How does an antibody grip a surface where greasy side chains sit among charged ones? The site on this target, a helix-turn-helix type 11 domain-containing protein from Enterococcus italicus, mixes helical leucines and isoleucines with acidic groups and loop backbone. A binder must cover the nonpolar parts without stranding polar groups that give up their water.

Target: MQELTIIEQSVLELIPRGGAVKRSASEIASLVGLERRDIQAVVNRLVKKGVPIVAKRDGRYIERGYYIATTEEERTKGLISLKRQQKDTEERIKLVEHADLKNWENNLKRAVSE

Starting antibody Fv: VH: DVQLQESGPSLVKPSQTLSLTCSVTGDSDTITEMSWIRKFPGNRLEYMGYVLSDKYTGYNPSLKSRISITRDTSKNQYYLDLNSVTTEDTATYYCANLLKGYWGQGTLVTVSA VL: DIVLTQSPATLSVTPGNSVSLSCRASQSVGNYLHWYQQKSHESPRLLIKAANRLASGIPSRFSGSGSGTDFTLSINSVETEDFGMYFCQQLDGSFITFGGGTKLEIK

The two are predicted to dock like this:
Amino acid sequence: MQELTIIEQSVLELIPRGGAVKRSASEIASLVGLERRDIQAVVNRLVKKGVPIVAKRDGRYIERGYYIATTEEERTKGLISLKRQQKDTEERIKLVEHADLKNWENNLKRAVSE
Amino acid sequence: DVQLQESGPSLVKPSQTLSLTCSVTGDSDTITEMSWIRKFPGNRLEYMGYVLSDKYTGYNPSLKSRISITRDTSKNQYYLDLNSVTTEDTATYYCANLLKGYWGQGTLVTVSA
Amino acid sequence: DIVLTQSPATLSVTPGNSVSLSCRASQSVGNYLHWYQQKSHESPRLLIKAANRLASGIPSRFSGSGSGTDFTLSINSVETEDFGMYFCQQLDGSFITFGGGTKLEIK
Repeated sequence: MQELTIIEQSVLELIPRGGAVKRSASEIASLVGLERRDIQAVVNRLVKKGVPIVAKRDGRYIERGYYIATTEEERTKGLISLKRQQKDTEERIKLVEHADLKNWENNLKRAVSE
Repeated sequence: DVQLQESGPSLVKPSQTLSLTCSVTGDSDTITEMSWIRKFPGNRLEYMGYVLSDKYTGYNPSLKSRISITRDTSKNQYYLDLNSVTTEDTATYYCANLLKGYWGQGTLVTVSA
Repeated sequence: DIVLTQSPATLSVTPGNSVSLSCRASQSVGNYLHWYQQKSHESPRLLIKAANRLASGIPSRFSGSGSGTDFTLSINSVETEDFGMYFCQQLDGSFITFGGGTKLEIK
């Protein structure tokens, strides 16, 4: 088991187990006396240390936040948005890789709004 | 606001247990962590350990065999027990929430026969 | 296990002049380094949080800089109430450590 810093331990304590309750980075930051960006960095470090933290980043504000996945269903559900982002990123890379550097502008049909 | 106050004996004999209390007043619900720190003669600070709201503890390895840090939520109190003290444990002891920067006033404990 | 080395051990300054205090970590602590002031018979007072963030109620003549292993506390135009001990503290290791301190005294 990797050792955690006091900041990591304090943040980990505040992240709910299971997806029924979520806690935002801003709320955690206020409770520990840091800023939201610090919480995001600490969560990333905890994930690198094996803590299965997932986030709901969409929907209403009160439904957003971090939680720790406790079942395979929660883990899979918590990763849907991130996996979609990964797929979109891969698609964008392929599109730029295969773009015609010399003729891309000439191949565009200019739209005329009338 | 949060106020922290250490209390306990000012004199402890060698081989005994040093027991201190940290009392929290004010917005005590904002305290998620309580640390104990001591300052030796000569102004050297030593971090001793902490307890979290879920009673998880972390201790300085040099003290791990002798130290216990606990809390009583109903009393808003935190406790330090340091076993088998020697004259080298003479110091001013502080409780603190280090993440937010709240410190108690400190209490001098002298270990002497 | 992260050693914080502060220099100089003592710094004499005439009020009105500016000073810089050094803290070096034996390994990287990112930006998780705090600076404290401690005057005689008082508790430590948090000055700088997370390397460069001024704590609430602290005058703007105090500032912090650095990251990783090298950190600096600066005091522009030192005032008489600024004399005392200054400590750095890291929060990124497996346990918290403090530097040995710098005594700021009147020249």

Every structure here is computed, and every outcome comes from comparing modelled interfaces, with nothing measured. H: and L: mark the heavy and light chains, each numbered sequentially, and unprefixed residues are the target's. Each variant is made from, and compared with, the working design, the best so far.

Is the L:R53Y variant better, worse or tied? Prediction: worse. In CDR-L2, L:Arg53 lies against Glu35 and forms a salt bridge with Asp38, despite nearby Arg37. With tyrosine, the complex cannot be placed reliably. These acidic neighbours probably favor a positive charge.

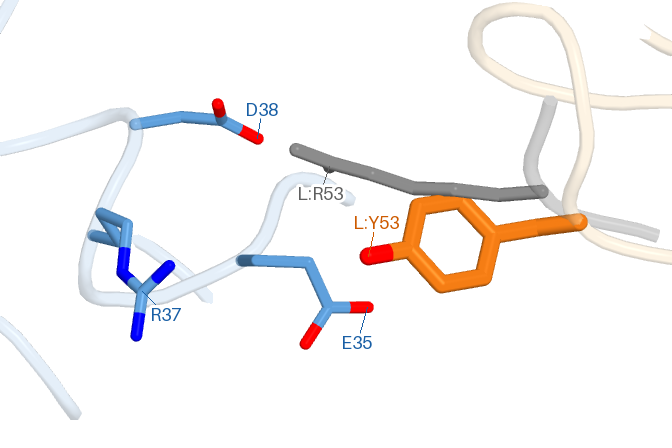
L:R53Y beside Glu35, Arg37 and Asp38, with the old side chain gray, the new one orange and target residues blue. Here and below, any dashes link polar atoms that lie close in one sampled model; some don't hold up in repeat predictions, and the text doesn't count them.

Would H:T32A/L:L91V bind more weakly or more strongly? Prediction: probably neither. H:Thr32 in CDR-H1 rests on Leu14, while alanine only grazes Leu14, Leu31 and Val32. In CDR-L3, valine keeps the contact that L:Leu91 makes with Ile7. The smaller pair seems tolerated but offers no gain.

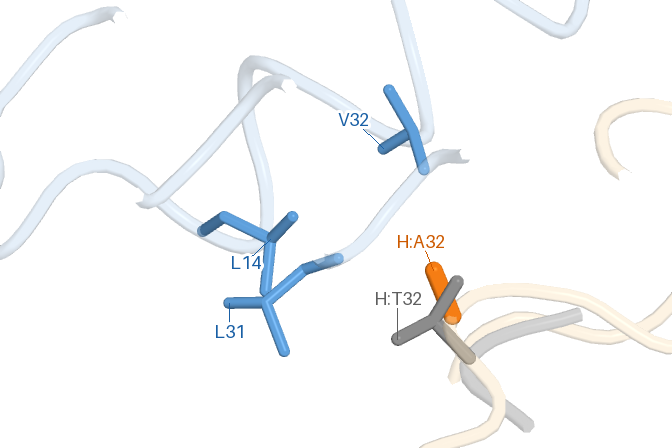
H:T32A with Leu14, Leu31 and Val32.

Does H:K100R/L:R53T/L:L91Y strengthen, weaken or preserve binding? Prediction: it weakens it. H:Lys100 in CDR-H3 hydrogen-bonds to the Leu31 backbone and lies over Val32 and Gly33. The variant has no dependable binding geometry. Losing L:Arg53 again is a plausible cause, but the changes at H:100 and L:91 could also contribute.

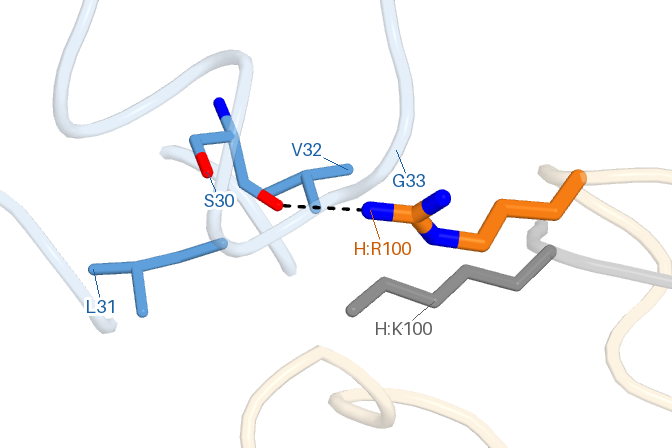
H:K100R with Ser30, Leu31, Val32 and Gly33.

Is H:Y56L an upgrade? Prediction: more of a sidegrade. H:Tyr56 in CDR-H2 leans on Gln9 and hydrogen-bonds to it, whereas leucine merely brushes Glu13. That hydrogen bond appears dispensable, perhaps because water serves Gln9 equally well.

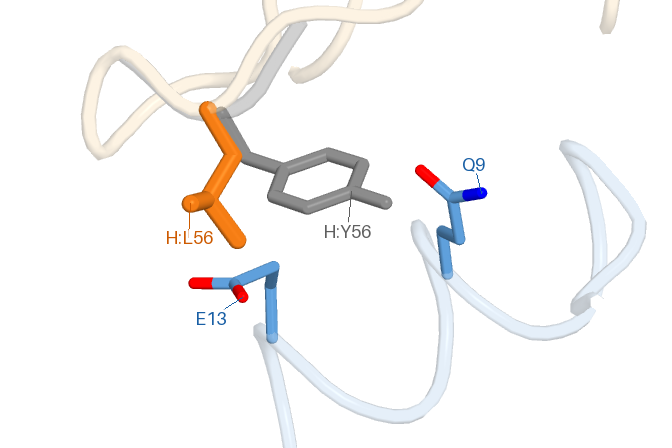
H:Y56L with Gln9 and Glu13.

Is H:T32V a help, a hindrance or neither? Prediction: a help. Valine keeps the Leu14 contact and adds Ser10, although H:Ser53 loses its backbone hydrogen bond to Glu13. Exchanging threonine's hydroxyl for a methyl likely suits this nonpolar patch while retaining bulk that alanine lacks. H:Val32 joins the working design.

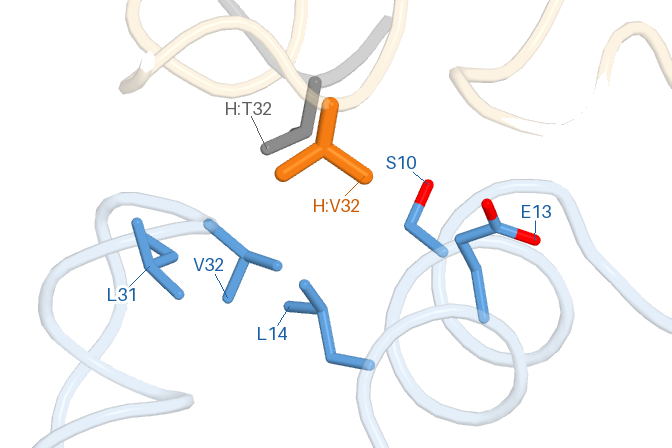
H:T32V with Ser10, Glu13, Leu14, Leu31 and Val32.

Imagine the working design with H:L99Y/L:Y32G: how would its affinity compare? Prediction: lower. H:Leu99 in CDR-H3 touches Val32, and L:Tyr32 in CDR-L1 covers Ile7. The model finds no convincing arrangement for the variant. Crowding at the first position or a gap at the second could be responsible.

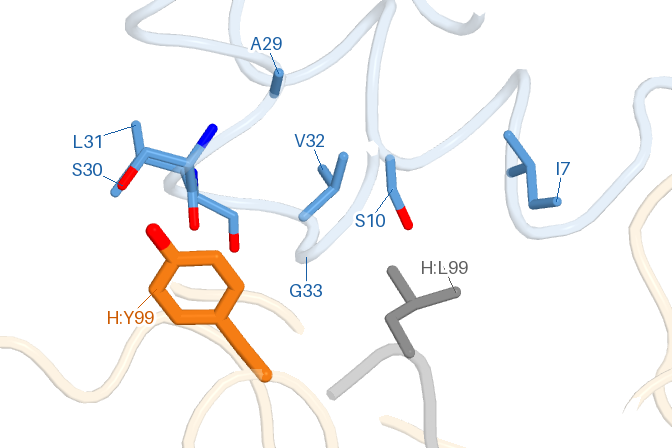
H:L99Y, laid onto the earlier design's pose, with Ile7, Ser10 and target residues Ala29 to Gly33.

Does L:K49Y come out better, worse or tied? Prediction: a tie. The framework residue L:Lys49 hydrogen-bonds to the Gly33 backbone, while tyrosine just skims Gly33 and Glu35. This bond seems to contribute little.

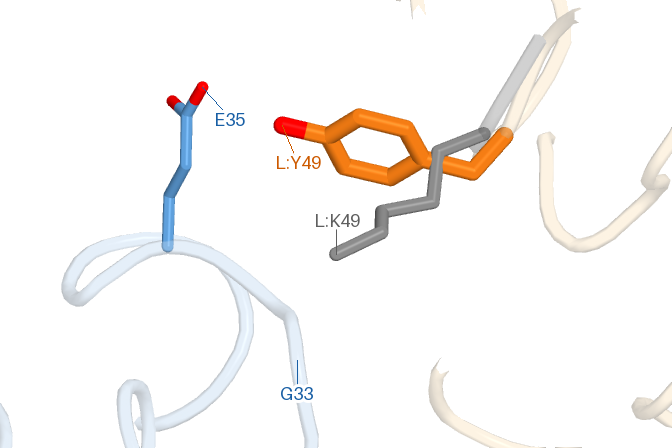
L:K49Y with Gly33 and Glu35.

Would H:G58R/L:L91Y make a weaker binder or a stronger one? Prediction: stronger, most likely. H:Gly58 in CDR-H2 has no steady contact, but arginine reaches acidic Glu3 and hydrogen-bonds to the Leu4 backbone. L:Tyr91 stays on Ile7, and L:Gly93 gains a backbone-to-backbone hydrogen bond with Ile6. These gains apparently outweigh the loss of the H:Tyr56 bond to Gln9 and of packing by H:Leu99 on Val32 and H:Lys100 on Leu31. Both substitutions are kept, and neither can claim the credit alone.

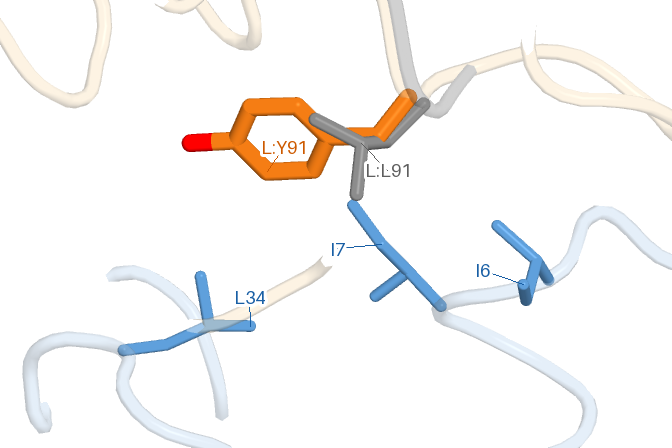
L:L91Y with Ile6, Ile7 and Leu34.

What is the best estimate for L:Y32R: does it strengthen, weaken or preserve binding? Prediction: it weakens it greatly. L:Tyr32 now spans Ile7 and Asp38, and arginine leaves the docking uncertain. A cation might seem attractive beside Asp38, but it probably covers Ile7 poorly and may be repelled by Arg45.

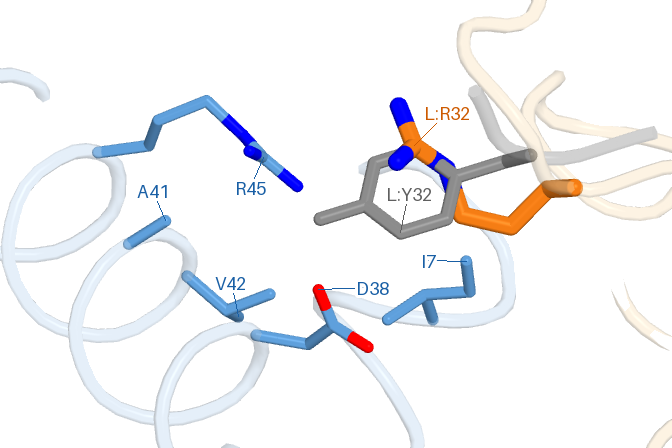
L:Y32R with Ile7, Asp38, Ala41, Val42 and Arg45.

Does H:L52T/L:Y32H/L:Y91F count as an upgrade? Prediction: no, a steep downgrade. H:Leu52 in CDR-H2 rests on Gln9, and both tyrosines meet Ile7. No trustworthy complex emerges once all three are trimmed. The result fits a need for L:Tyr32, without isolating it.

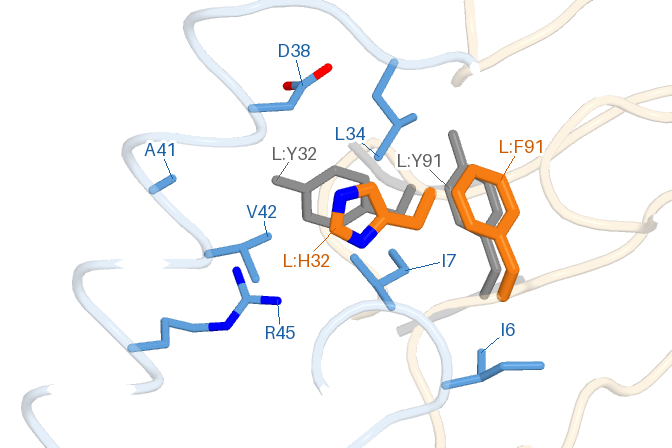
L:Y32H/L:Y91F with Ile6, Ile7, Leu34, Asp38, Ala41, Val42 and Arg45.

What is the verdict on H:K100W/L:G93T/L:I96W: help, hindrance or neither? Prediction: a major hindrance. H:Lys100 now hydrogen-bonds to the backbone of Ser30 and Leu31, where a helix ends, while L:Gly93 and L:Ile96 in CDR-L3 hold Ile6. The variant's placement is unresolved. Tryptophan cannot mimic lysine's charged tip, and added bulk may crowd Ile6.

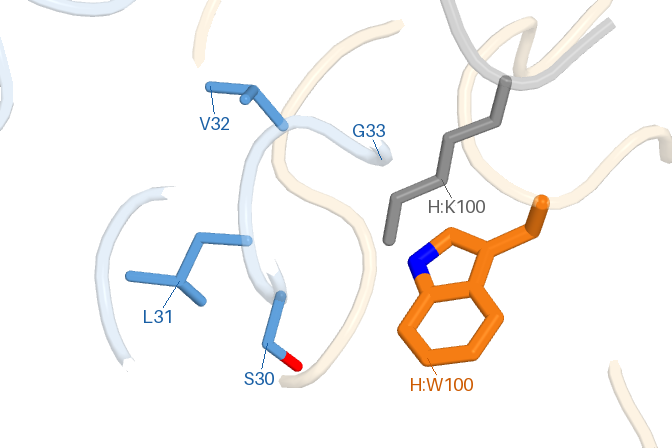
H:K100W, laid onto the earlier design's pose, with Ser30, Leu31, Val32 and Gly33.

Suppose only L:S94V is introduced: how does affinity compare? Prediction: higher. L:Ser94 in CDR-L3 hydrogen-bonds to Glu3, while valine simply sits against it. Elsewhere, H:Leu52 picks up Glu13 and H:Val32 lets go of Ser10. The contacts do not clearly explain the gain, though valine may suit the glutamate's nonpolar stem. L:Val94 is carried forward.

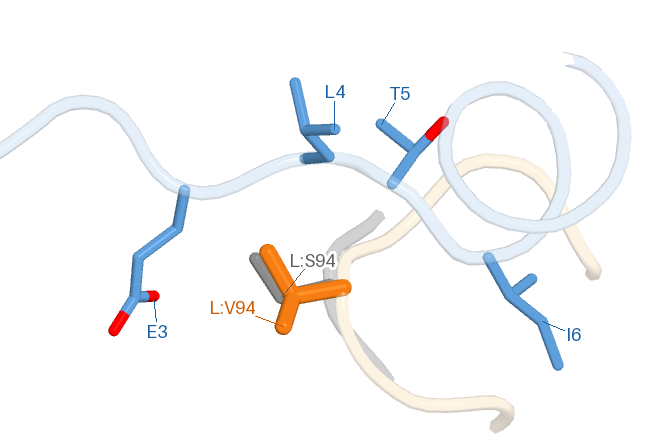
L:S94V with Glu3, Leu4, Thr5 and Ile6.

Should H:L52K/H:L99I/H:K100I be tagged better, worse or tied? Prediction: far worse. H:Leu52 lies across Gln9 and Glu13, H:Leu99 lightly touches Ile6, Ile7, Ser10 and Val32, and H:Lys100 binds the helix end. The variant yields no reliable pose. Isoleucine cannot supply lysine's hydrogen bonds, one possible cause among the three changes.

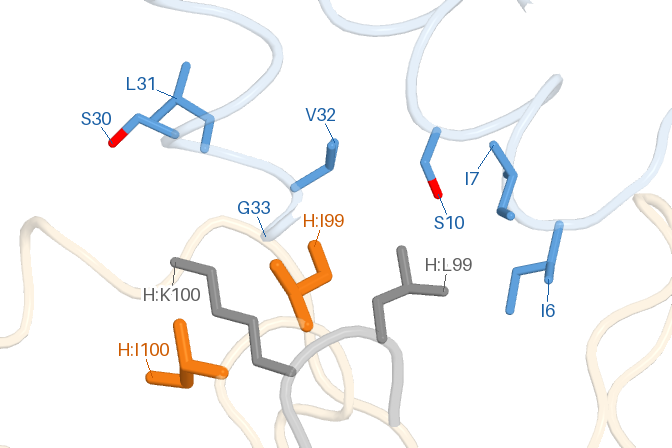
H:L99I/H:K100I, laid onto the earlier design's pose, with Ile6, Ile7, Ser10 and target residues Ser30 to Gly33.

Would H:K100F/L:Y32N bind more weakly or more strongly? Prediction: much more weakly. Phenylalanine covers Leu31, Val32 and Gly33 but forfeits lysine's backbone bonds. L:Tyr32 contacts Ile7 and Leu34 and hydrogen-bonds to Asp38, whereas asparagine scarcely reaches Arg45. L:Lys49 regains its bond to Gly33 and L:Arg53 its salt bridge to Asp38, near like-charged Arg37, but these apparently cannot compensate.

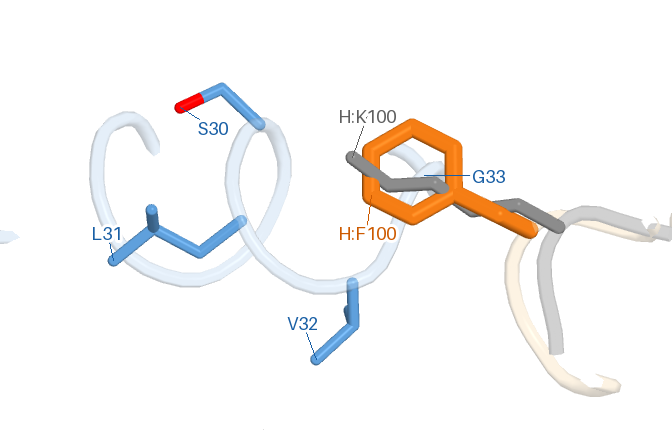
H:K100F with Ser30, Leu31, Val32 and Gly33.

Is binding strengthened, weakened or preserved by H:D54S/H:Y56F/L:I96P? Prediction: strengthened. H:Asp54 in CDR-H2 bonds to Glu13 through its backbone but puts one negative charge beside another. Serine still hydrogen-bonds to Glu13, presumably without the repulsion. H:Phe56 extends across Gln9 and Glu13, and L:Pro96 retains Ile6. H:Leu99 also settles on Ile6, and H:Arg58 renews a bond to Leu4 that had lapsed. All three substitutions enter the working design, their separate shares unknown.

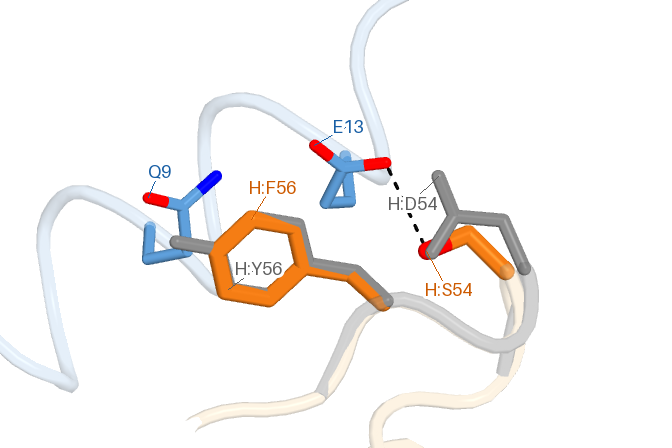
H:D54S/H:Y56F with Gln9 and Glu13.

Is H:L99D/L:Y91N an upgrade? Prediction: no, a large downgrade. Aspartate touches Val32 instead of Ile6, while asparagine remains on Ile7. H:Glu33 loses Ile6, H:Ser54 loses its packing on Glu13, and H:Lys100 loses its bond to Ser30. New contacts with Leu31, Gly33 and Glu35 do not make up for this. Burying polar groups against nonpolar side chains is the likely cost.

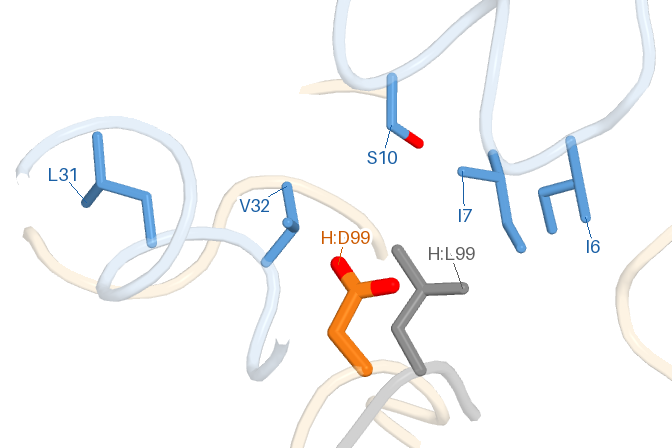
H:L99D with Ile6, Ile7, Ser10, Leu31 and Val32.

The best design overall carries H:T32V/H:D54S/H:Y56F/H:G58R/L:L91Y/L:S94V/L:I96P. It is predicted to bind far better than the starting antibody, through a confidently modelled interface.

Final design: VH: DVQLQESGPSLVKPSQTLSLTCSVTGDSDTIVEMSWIRKFPGNRLEYMGYVLSSKFTRYNPSLKSRISITRDTSKNQYYLDLNSVTTEDTATYYCANLLKGYWGQGTLVTVSA VL: DIVLTQSPATLSVTPGNSVSLSCRASQSVGNYLHWYQQKSHESPRLLIKAANRLASGIPSRFSGSGSGTDFTLSINSVETEDFGMYFCQQYDGVFPTFGGGTKLEIK

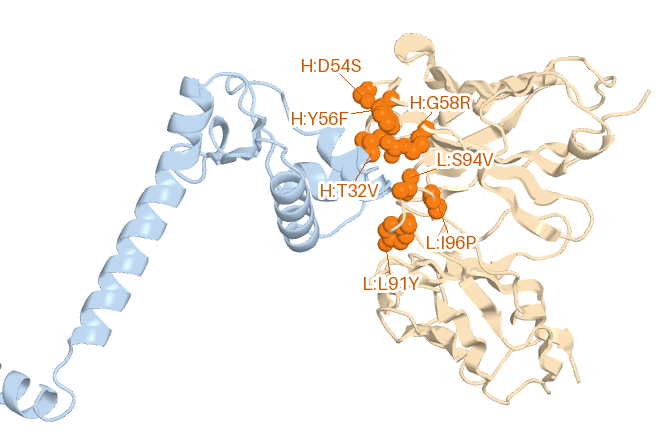
The final complex, with the target pale blue, the binder pale orange and side chains that differ from the start as orange spheres.

So what does this target want? The predictions favor largely nonpolar cover for its hydrophobic residues: H:Tyr50, H:Leu99 and L:Pro96 around Ile6, L:Tyr32 and L:Tyr91 on Ile7, and H:Val32 against Leu14, Leu31 and Val32. They favor hydrogen bonds to its backbone, from H:Lys100 at Ser30 and Leu31, H:Arg58 at Leu4 and L:Gly93 at Ile6. Among its polar residues, Glu35 and Asp38 suit a positive L:Arg53, Glu3 suits L:Val94, and Gln9 and Glu13 suit uncharged H:Leu52, H:Ser54 and H:Phe56.

The predictions argue against replacing L:Tyr32, L:Arg53 or H:Lys100, though the lysine is only ever changed alongside other residues. More tentatively, they disfavor an acid beside Glu13 and small polar side chains at H:99 and L:91 together.